The target is the large ribosomal subunit protein eL33 from Ignisphaera aggregans.

Target sequence: MSYVSSSTRGIIIGYRKSRARQYCNQVLVKLFTDPKNVARFIGANVVVKDFYNNIYRGRVVRVHSYRNCVVIARFKPNIPGQAIGLYVDLFKT

Starting antibody Fv, with heavy (HC) and light (LC) chains each numbered sequentially: VH: QVQLVQSGAEVKKPGSSVKVSCKASGYTFRDYDMHWVRQAPGQGLEWMGVIDPLYNLTDYNQRFKGRVTITADESTSTAYMELSSLRSEDTAVYYCAREDDDYYALDYWGQGTLVTVSS VL: DIVMTQTPLSLSVTPGQPASISCRSSRSLQDSDGNTYLHWYLQKPGQSPQLLIYKVSNRFIGVPDRFSGSGSGTDFTLKISRVEAEDVGVYYCSQSFLQPFTFGQGTKLEIK

Backbone model:
Amino acid sequence: MSYVSSSTRGIIIGYRKSRARQYCNQVLVKLFTDPKNVARFIGANVVVKDFYNNIYRGRVVRVHSYRNCVVIARFKPNIPGQAIGLYVDLFKT
Amino acid sequence: QVQLVQSGAEVKKPGSSVKVSCKASGYTFRDYDMHWVRQAPGQGLEWMGVIDPLYNLTDYNQRFKGRVTITADESTSTAYMELSSLRSEDTAVYYCAREDDDYYALDYWGQGTLVTVSS
Amino acid sequence: DIVMTQTPLSLSVTPGQPASISCRSSRSLQDSDGNTYLHWYLQKPGQSPQLLIYKVSNRFIGVPDRFSGSGSGTDFTLKISRVEAEDVGVYYCSQSFLQPFTFGQGTKLEIK
Repeated sequence: MSYVSSSTRGIIIGYRKSRARQYCNQVLVKLFTDPKNVARFIGANVVVKDFYNNIYRGRVVRVHSYRNCVVIARFKPNIPGQAIGLYVDLFKT
Repeated sequence: QVQLVQSGAEVKKPGSSVKVSCKASGYTFRDYDMHWVRQAPGQGLEWMGVIDPLYNLTDYNQRFKGRVTITADESTSTAYMELSSLRSEDTAVYYCAREDDDYYALDYWGQGTLVTVSS
Repeated sequence: DIVMTQTPLSLSVTPGQPASISCRSSRSLQDSDGNTYLHWYLQKPGQSPQLLIYKVSNRFIGVPDRFSGSGSGTDFTLKISRVEAEDVGVYYCSQSFLQPFTFGQGTKLEIK
């Protein structure tokens, strides 16, 4: 059992807009948290499981919108388009 | 190529509102966040807020206590900033500036709009 | 709010001589992936600000190679190897790590 200092759920709302292919591994995630808490999740782990039980792991890079609780998360490997609209778990240890 | 053209200078009375426009060209408007930054005479730069026109997301500097509203019209590639309940200390040049998500910096700026608030 | 502190606030330089401007942030501007959200802008007299350096050390397109940026953590430096007349203006460091985005006070560069 590891201690988790902050955790929340979220939903992937779309790919990060970018001119370069390296940003197709980055997505916008709306967090289900209070706006004042959203900055706590910078650097947090992001985990999503698709319908086929594939697990994708990413990390919060930065806050995109504080009022709307939207962050940018980078995944490795790139996350497929079918992950748009999936719920994710976010946690920081 | 990338160009941000702002509306002209304005003279306003205290307590009124001003709405500054910023028309973008030379790029796909919805793909880049638009920021607003102001500069009082002889002073530095103060960030006011941002809009993501693709997802219609806004954030504001809380120093303005809800007096700022930023909007965008995709059909005209134009962003707007409205500042209400104007005070004399709101006299400044107001800039729009585009953020590139590769740079995370404000790469292209409008020419600025002088707003003068006087009694 | 992240405070950005520039030194010096004013600088007079003989053409051809180097110039150096320091910027200190009140906290680290680096994310967990190693990106550092520190940028430099130049505002020439009567003009809008223009981007010079993004993410500490990357020159924006069209910026001469006599401009260079360095630093890490909370301490950053902009250097001009040989100052030219066209470099006159006010230099600002800025952070885009956390909102509100903030700027240093500015450093006015003049030719002497």

Every structure here is predicted, and every outcome rests on a computed interface score rather than a measurement.

We begin by changing HC Glu99 to Ser, in CDR-H3, and the score is essentially unchanged. The glutamate forms a salt bridge with target Arg62, whereas serine finds no lasting partner. Other contacts shift and may compensate, so that bridge appears dispensable. The starting design remains the current lead.

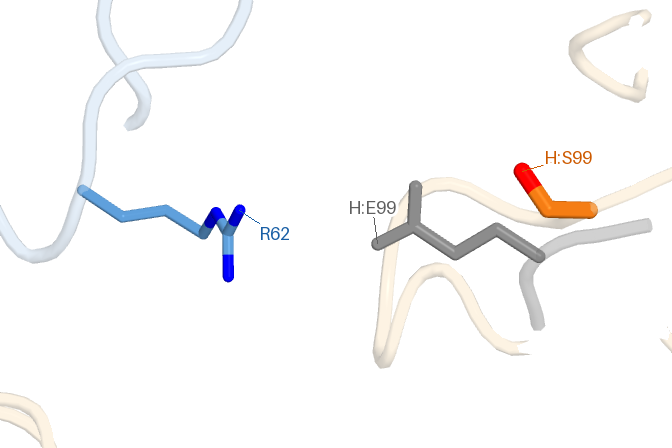
HC Glu99 to Ser beside target Arg62, with the old side chain gray, the new one orange and the target blue. Throughout, dashed lines are the polar contacts of just the one model drawn; the text counts only contacts that most of the models share.

Next comes LC Phe97 to His, in CDR-L3, which is superior by the score. Phenylalanine only grazes target Ile42 and Tyr66, and histidine only grazes target Arg62, so the benefit may be indirect. LC Asp31 gains a salt bridge to that arginine and LC Ser32 a hydrogen bond to the backbone of target Val61, although LC Asp33 lets go of target Arg74. We keep the histidine.

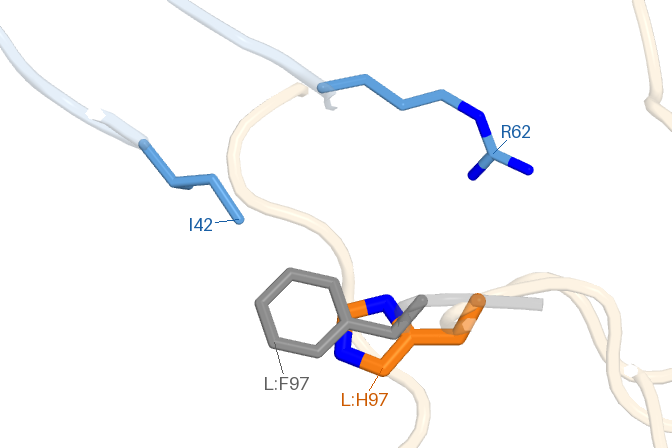
LC Phe97 to His, with target Ile42 and Arg62.

Trial three takes HC Asp52 to Glu, in CDR-H2, and by the score it is far inferior to the current lead. Aspartate makes a salt bridge with target Lys17 and a hydrogen bond to target His64. With glutamate, no reliable binding arrangement is predicted. Since the charge is the same, the extra methylene probably spoils a close fit.

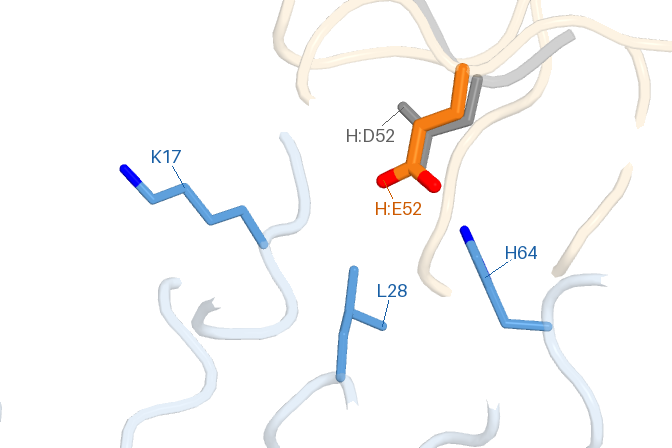
HC Asp52 to Glu, with target Lys17, Leu28 and His64.

In CDR-L1, LC Ser32 to Gln scores level with the current lead. The hydrogen bond to the backbone of target Val61 gives way to glancing contact with target Ile42, Gly43 and Val60. LC Asp31 loses its salt bridge while LC Asp33 recovers its own, perhaps an even trade. Serine stays.

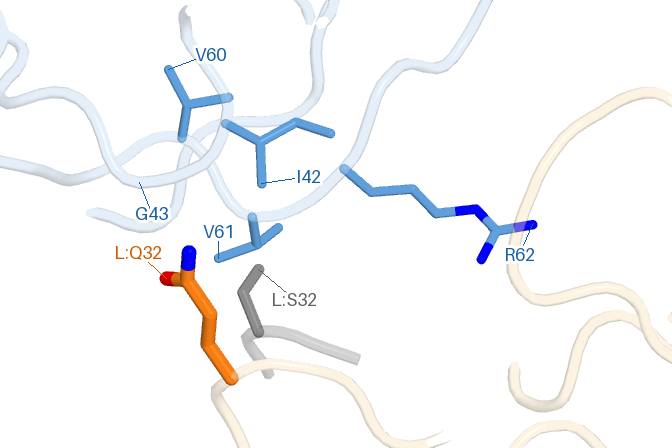
LC Ser32 to Gln, with target Ile42, Gly43, Val60, Val61 and Arg62.

Now we change HC Asp52 to Tyr, and the result is greatly inferior by the score. The complex can no longer be modelled with confidence. A bulky, neutral ring presumably cannot replace a small carboxylate that engages both target Lys17 and His64.

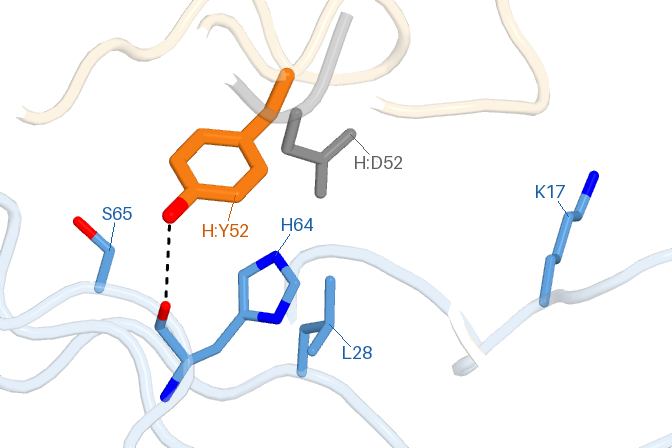
HC Asp52 to Tyr, with target Lys17, Leu28, His64 and Ser65.

Trial six, HC Asp101 to Thr in CDR-H3, proves superior by the score. Threonine keeps the hydrogen bond from its backbone to target Arg16 and still rests against target Lys17. It gives up the aspartate's salt bridge with target Arg19 and hydrogen bond to the backbone of target Ser18. Those losses do not explain a gain, though a new hydrogen bond from the HC Arg30 backbone to target Lys17 may help. Threonine joins the current lead.

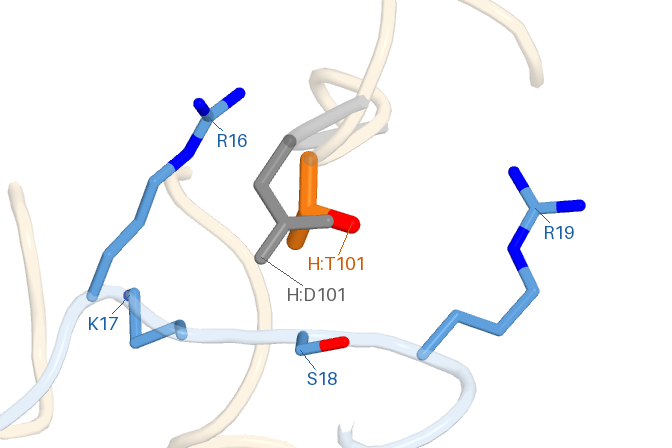
HC Asp101 to Thr, with target Arg16, Lys17, Ser18 and Arg19.

Changing HC Arg30 to Lys, in CDR-H1, makes no real difference to the score. Both residues bond to target Lys17 through their backbone, which is probably why the side chain matters little here. We retain arginine.

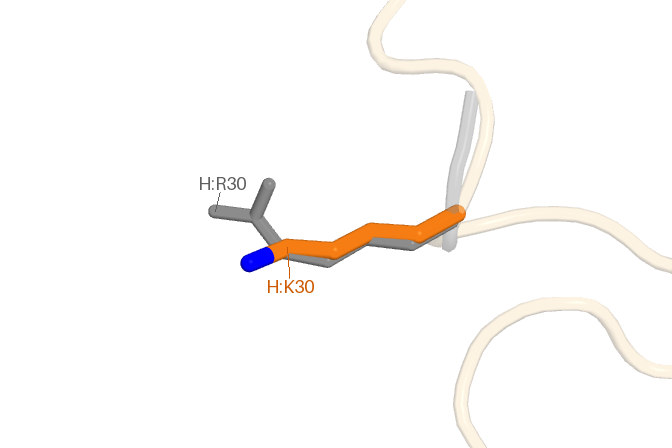
HC Arg30 to Lys, with no target residue near enough to draw.

With HC Asp52 to Phe, the design is far inferior by the score, and the prediction settles on no dependable pose. Phenylalanine offers neither a charge for target Lys17 nor a polar group for target His64. Taken with glutamate and tyrosine, this suggests that the position needs both negative charge and short reach.

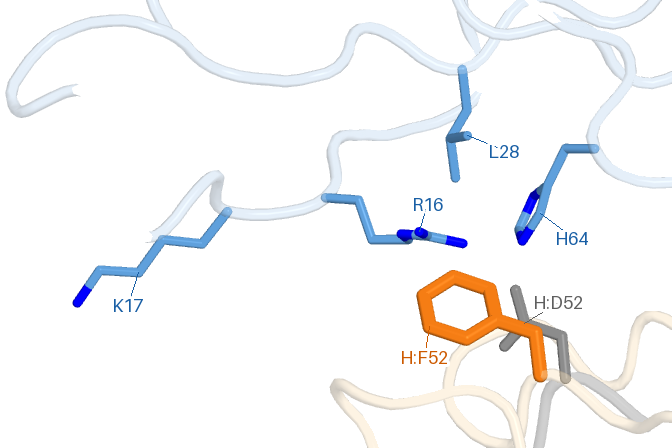
HC Asp52 to Phe, with target Arg16, Lys17, Leu28 and His64.

Trial nine combines HC Leu54 to Glu, LC Leu98 to Thr and LC Gln99 to His, and the score rates the combination superior. In CDR-H2, leucine merely lies against target Lys17, while glutamate forms a salt bridge with it, as HC Asp33 loses its own bridge to that lysine. In CDR-L3, LC position 98 still skims target Tyr66, and LC position 99 still sits against it. The new charge pair is a plausible cause, but no mutation is tested alone. All three go forward.

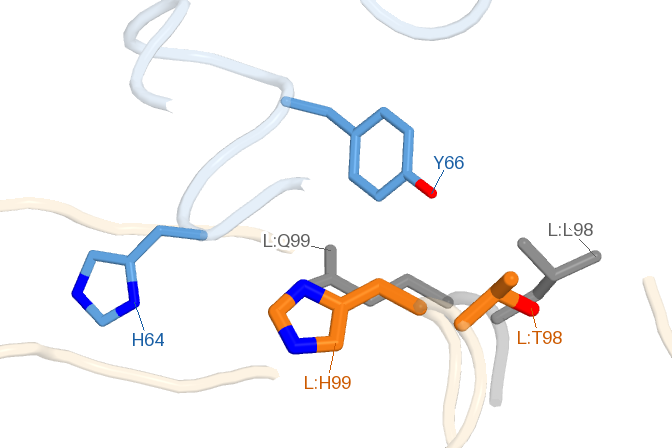
LC Gln99 to His and LC Leu98 to Thr, with target His64 and Tyr66.

Trial ten brings together HC Leu57 to Phe, LC Asp33 to Gly and LC Phe101 to Leu, and is inferior by a wide margin in the score. The new CDR-H2 ring keeps leucine's contacts with target Asn68 and Val70 and adds target Ile13. Glycine removes the CDR-L1 salt bridge to target Arg74, and LC position 101 loses a faint contact with target Arg62. Meanwhile, HC Arg30, Asp52 and Glu54 all lose their bonds to target Lys17. That disruption may be costly, but we cannot assign it to one mutation.

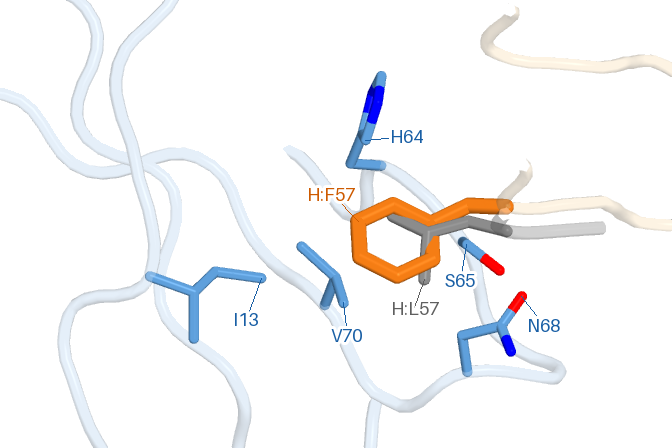
HC Leu57 to Phe, with target Ile13, His64, Ser65, Asn68 and Val70.

The score holds steady for HC Tyr32 to His, in CDR-H1. Either ring only brushes target Lys17, so there seems little to gain or lose, and tyrosine stays.

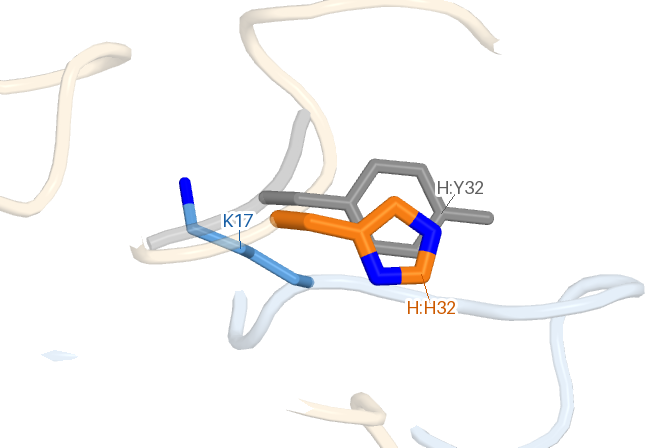
HC Tyr32 to His, with target Lys17.

Then we try LC Asp33 to Trp, which comes out inferior by the score. Tryptophan lies against target Arg59, Arg74 and Lys76 and hydrogen-bonds to the backbone of the first. But the salt bridge to target Arg74 is gone, and so are the bonds from HC Arg30, Asp52 and Glu54 to target Lys17. Broader contact apparently does not repay the lost charge pairs.

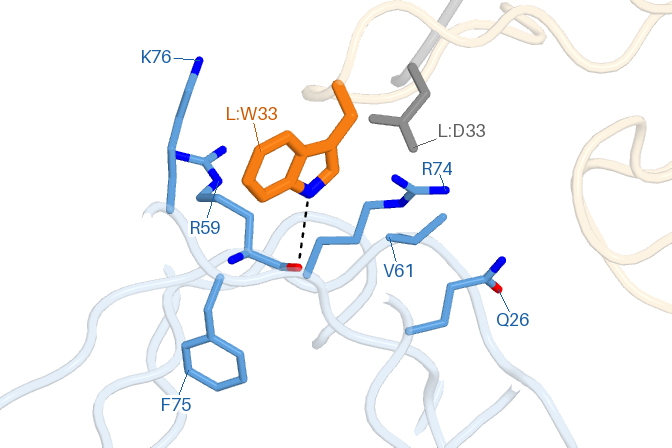
LC Asp33 to Trp, with target residues including Arg59, Arg74 and Lys76.

Trial thirteen, LC Thr98 to Ile, roughly ties with the current lead. Polar or nonpolar, this side chain hardly reaches target Tyr66, suggesting a tolerant spot at the rim of the interface. We keep threonine.

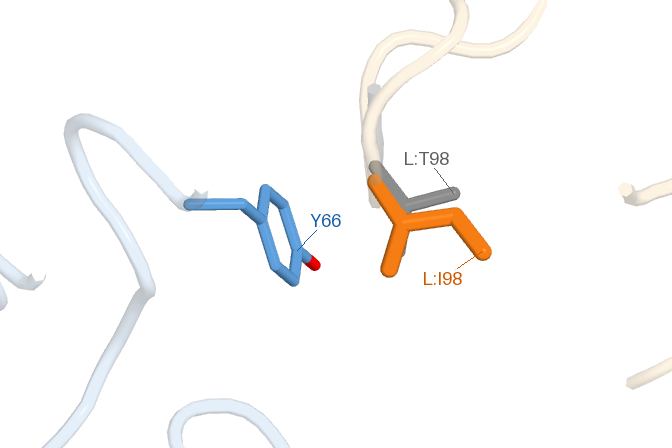
LC Thr98 to Ile, with target Tyr66.

Back in CDR-H2, HC Tyr55 to Thr is markedly inferior by the score, a large drop. Tyrosine covers Ile13 and Leu28, hydrophobic residues on the target's strands, and with threonine no trustworthy complex emerges. The smaller side chain is probably too short to cover that patch.

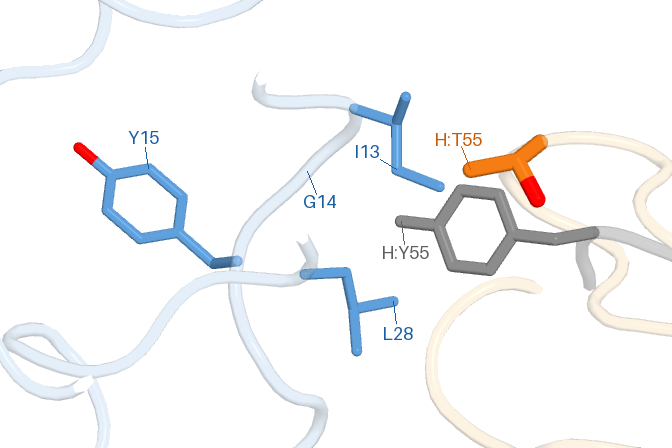
HC Tyr55 to Thr, with target Ile13, Gly14, Tyr15 and Leu28.

Combining HC Leu57 to Ala, HC Tyr104 to Val and LC Asp33 to Gly gives a design far inferior by the score. Alanine still meets target Asn68 but misses target Val70. In CDR-H3, tyrosine hydrogen-bonds to target Arg16 and leans on target Arg62, while valine scarcely reaches either. Glycine forfeits the bridge to target Arg74. HC Glu54 and Thr101 also lose polar contacts, though HC Asp33 regains target Lys17. Each shortened side chain could contribute, and their effects cannot be separated.

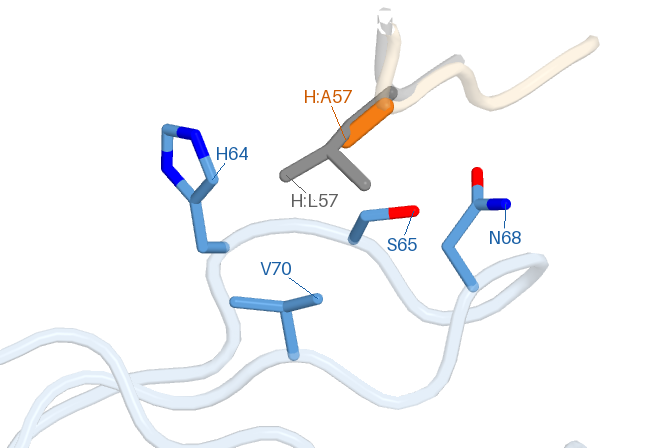
HC Leu57 to Ala, with target His64, Ser65, Asn68 and Val70.

Trial sixteen changes LC Ser96 to Thr, in CDR-L3, and is neither superior nor inferior by the score. Both residues use their backbone to hydrogen-bond to target Arg62, and the added methyl group seems simply to be tolerated. Serine remains.

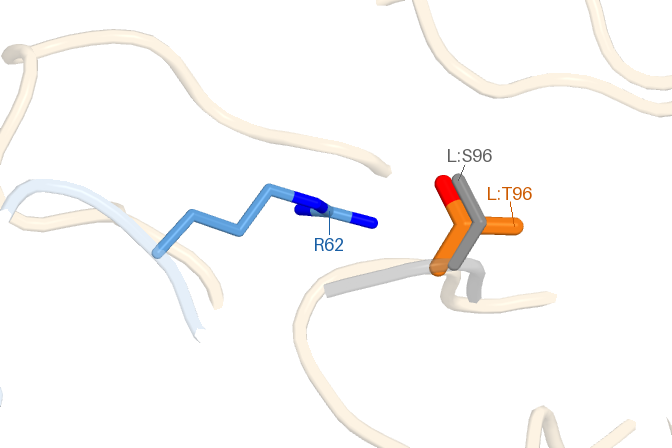
LC Ser96 to Thr, with target Arg62.

The best design overall is therefore the one from trial nine, far superior to the start by the score. It carries HC Leu54 to Glu, HC Asp101 to Thr, LC Phe97 to His, LC Leu98 to Thr and LC Gln99 to His.

Final design: VH: QVQLVQSGAEVKKPGSSVKVSCKASGYTFRDYDMHWVRQAPGQGLEWMGVIDPEYNLTDYNQRFKGRVTITADESTSTAYMELSSLRSEDTAVYYCAREDTDYYALDYWGQGTLVTVSS VL: DIVMTQTPLSLSVTPGQPASISCRSSRSLQDSDGNTYLHWYLQKPGQSPQLLIYKVSNRFIGVPDRFSGSGSGTDFTLKISRVEAEDVGVYYCSQSHTHPFTFGQGTKLEIK

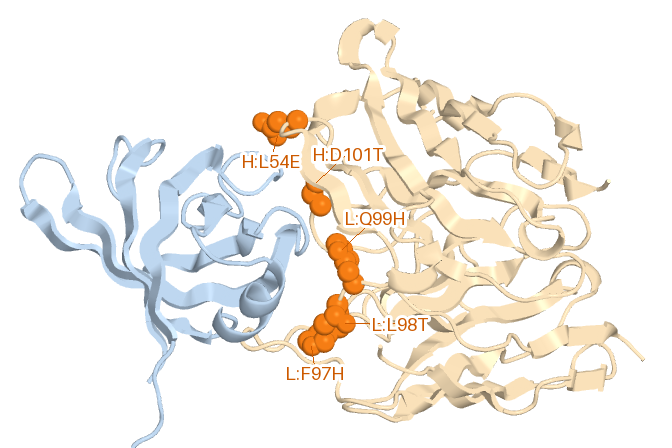
The whole final complex, with the target pale blue, the binder pale orange and side chains that differ from the start as orange spheres.

So what does this target want? Its site is rich in lysine and arginine, and the predictions favor acids placed precisely against them. The clearest case is HC Asp52, engaging target Lys17 and His64, where even glutamate fails. HC Glu54 beside target Lys17 and LC Asp33 beside target Arg74 also look useful, on less clear-cut evidence. Not every acid is needed: HC position 99 accepts serine, and HC position 101 does better with threonine.

The predictions also favor a large ring at HC Tyr55 over target Ile13 and Leu28. Combined mutations suggest keeping HC Leu57 against target Val70 and HC Tyr104 against target Arg16 and Arg62. Histidine is preferred to phenylalanine at LC position 97, whose backbone bonds to target Arg62 in the final model, while the modest swaps at HC positions 30 and 32 and LC positions 32, 96 and 98 change little. For stronger predicted binding, avoid enlarging HC Asp52, shrinking the side chains that cover the target's strands, or trading a well-placed charge pair for bulk.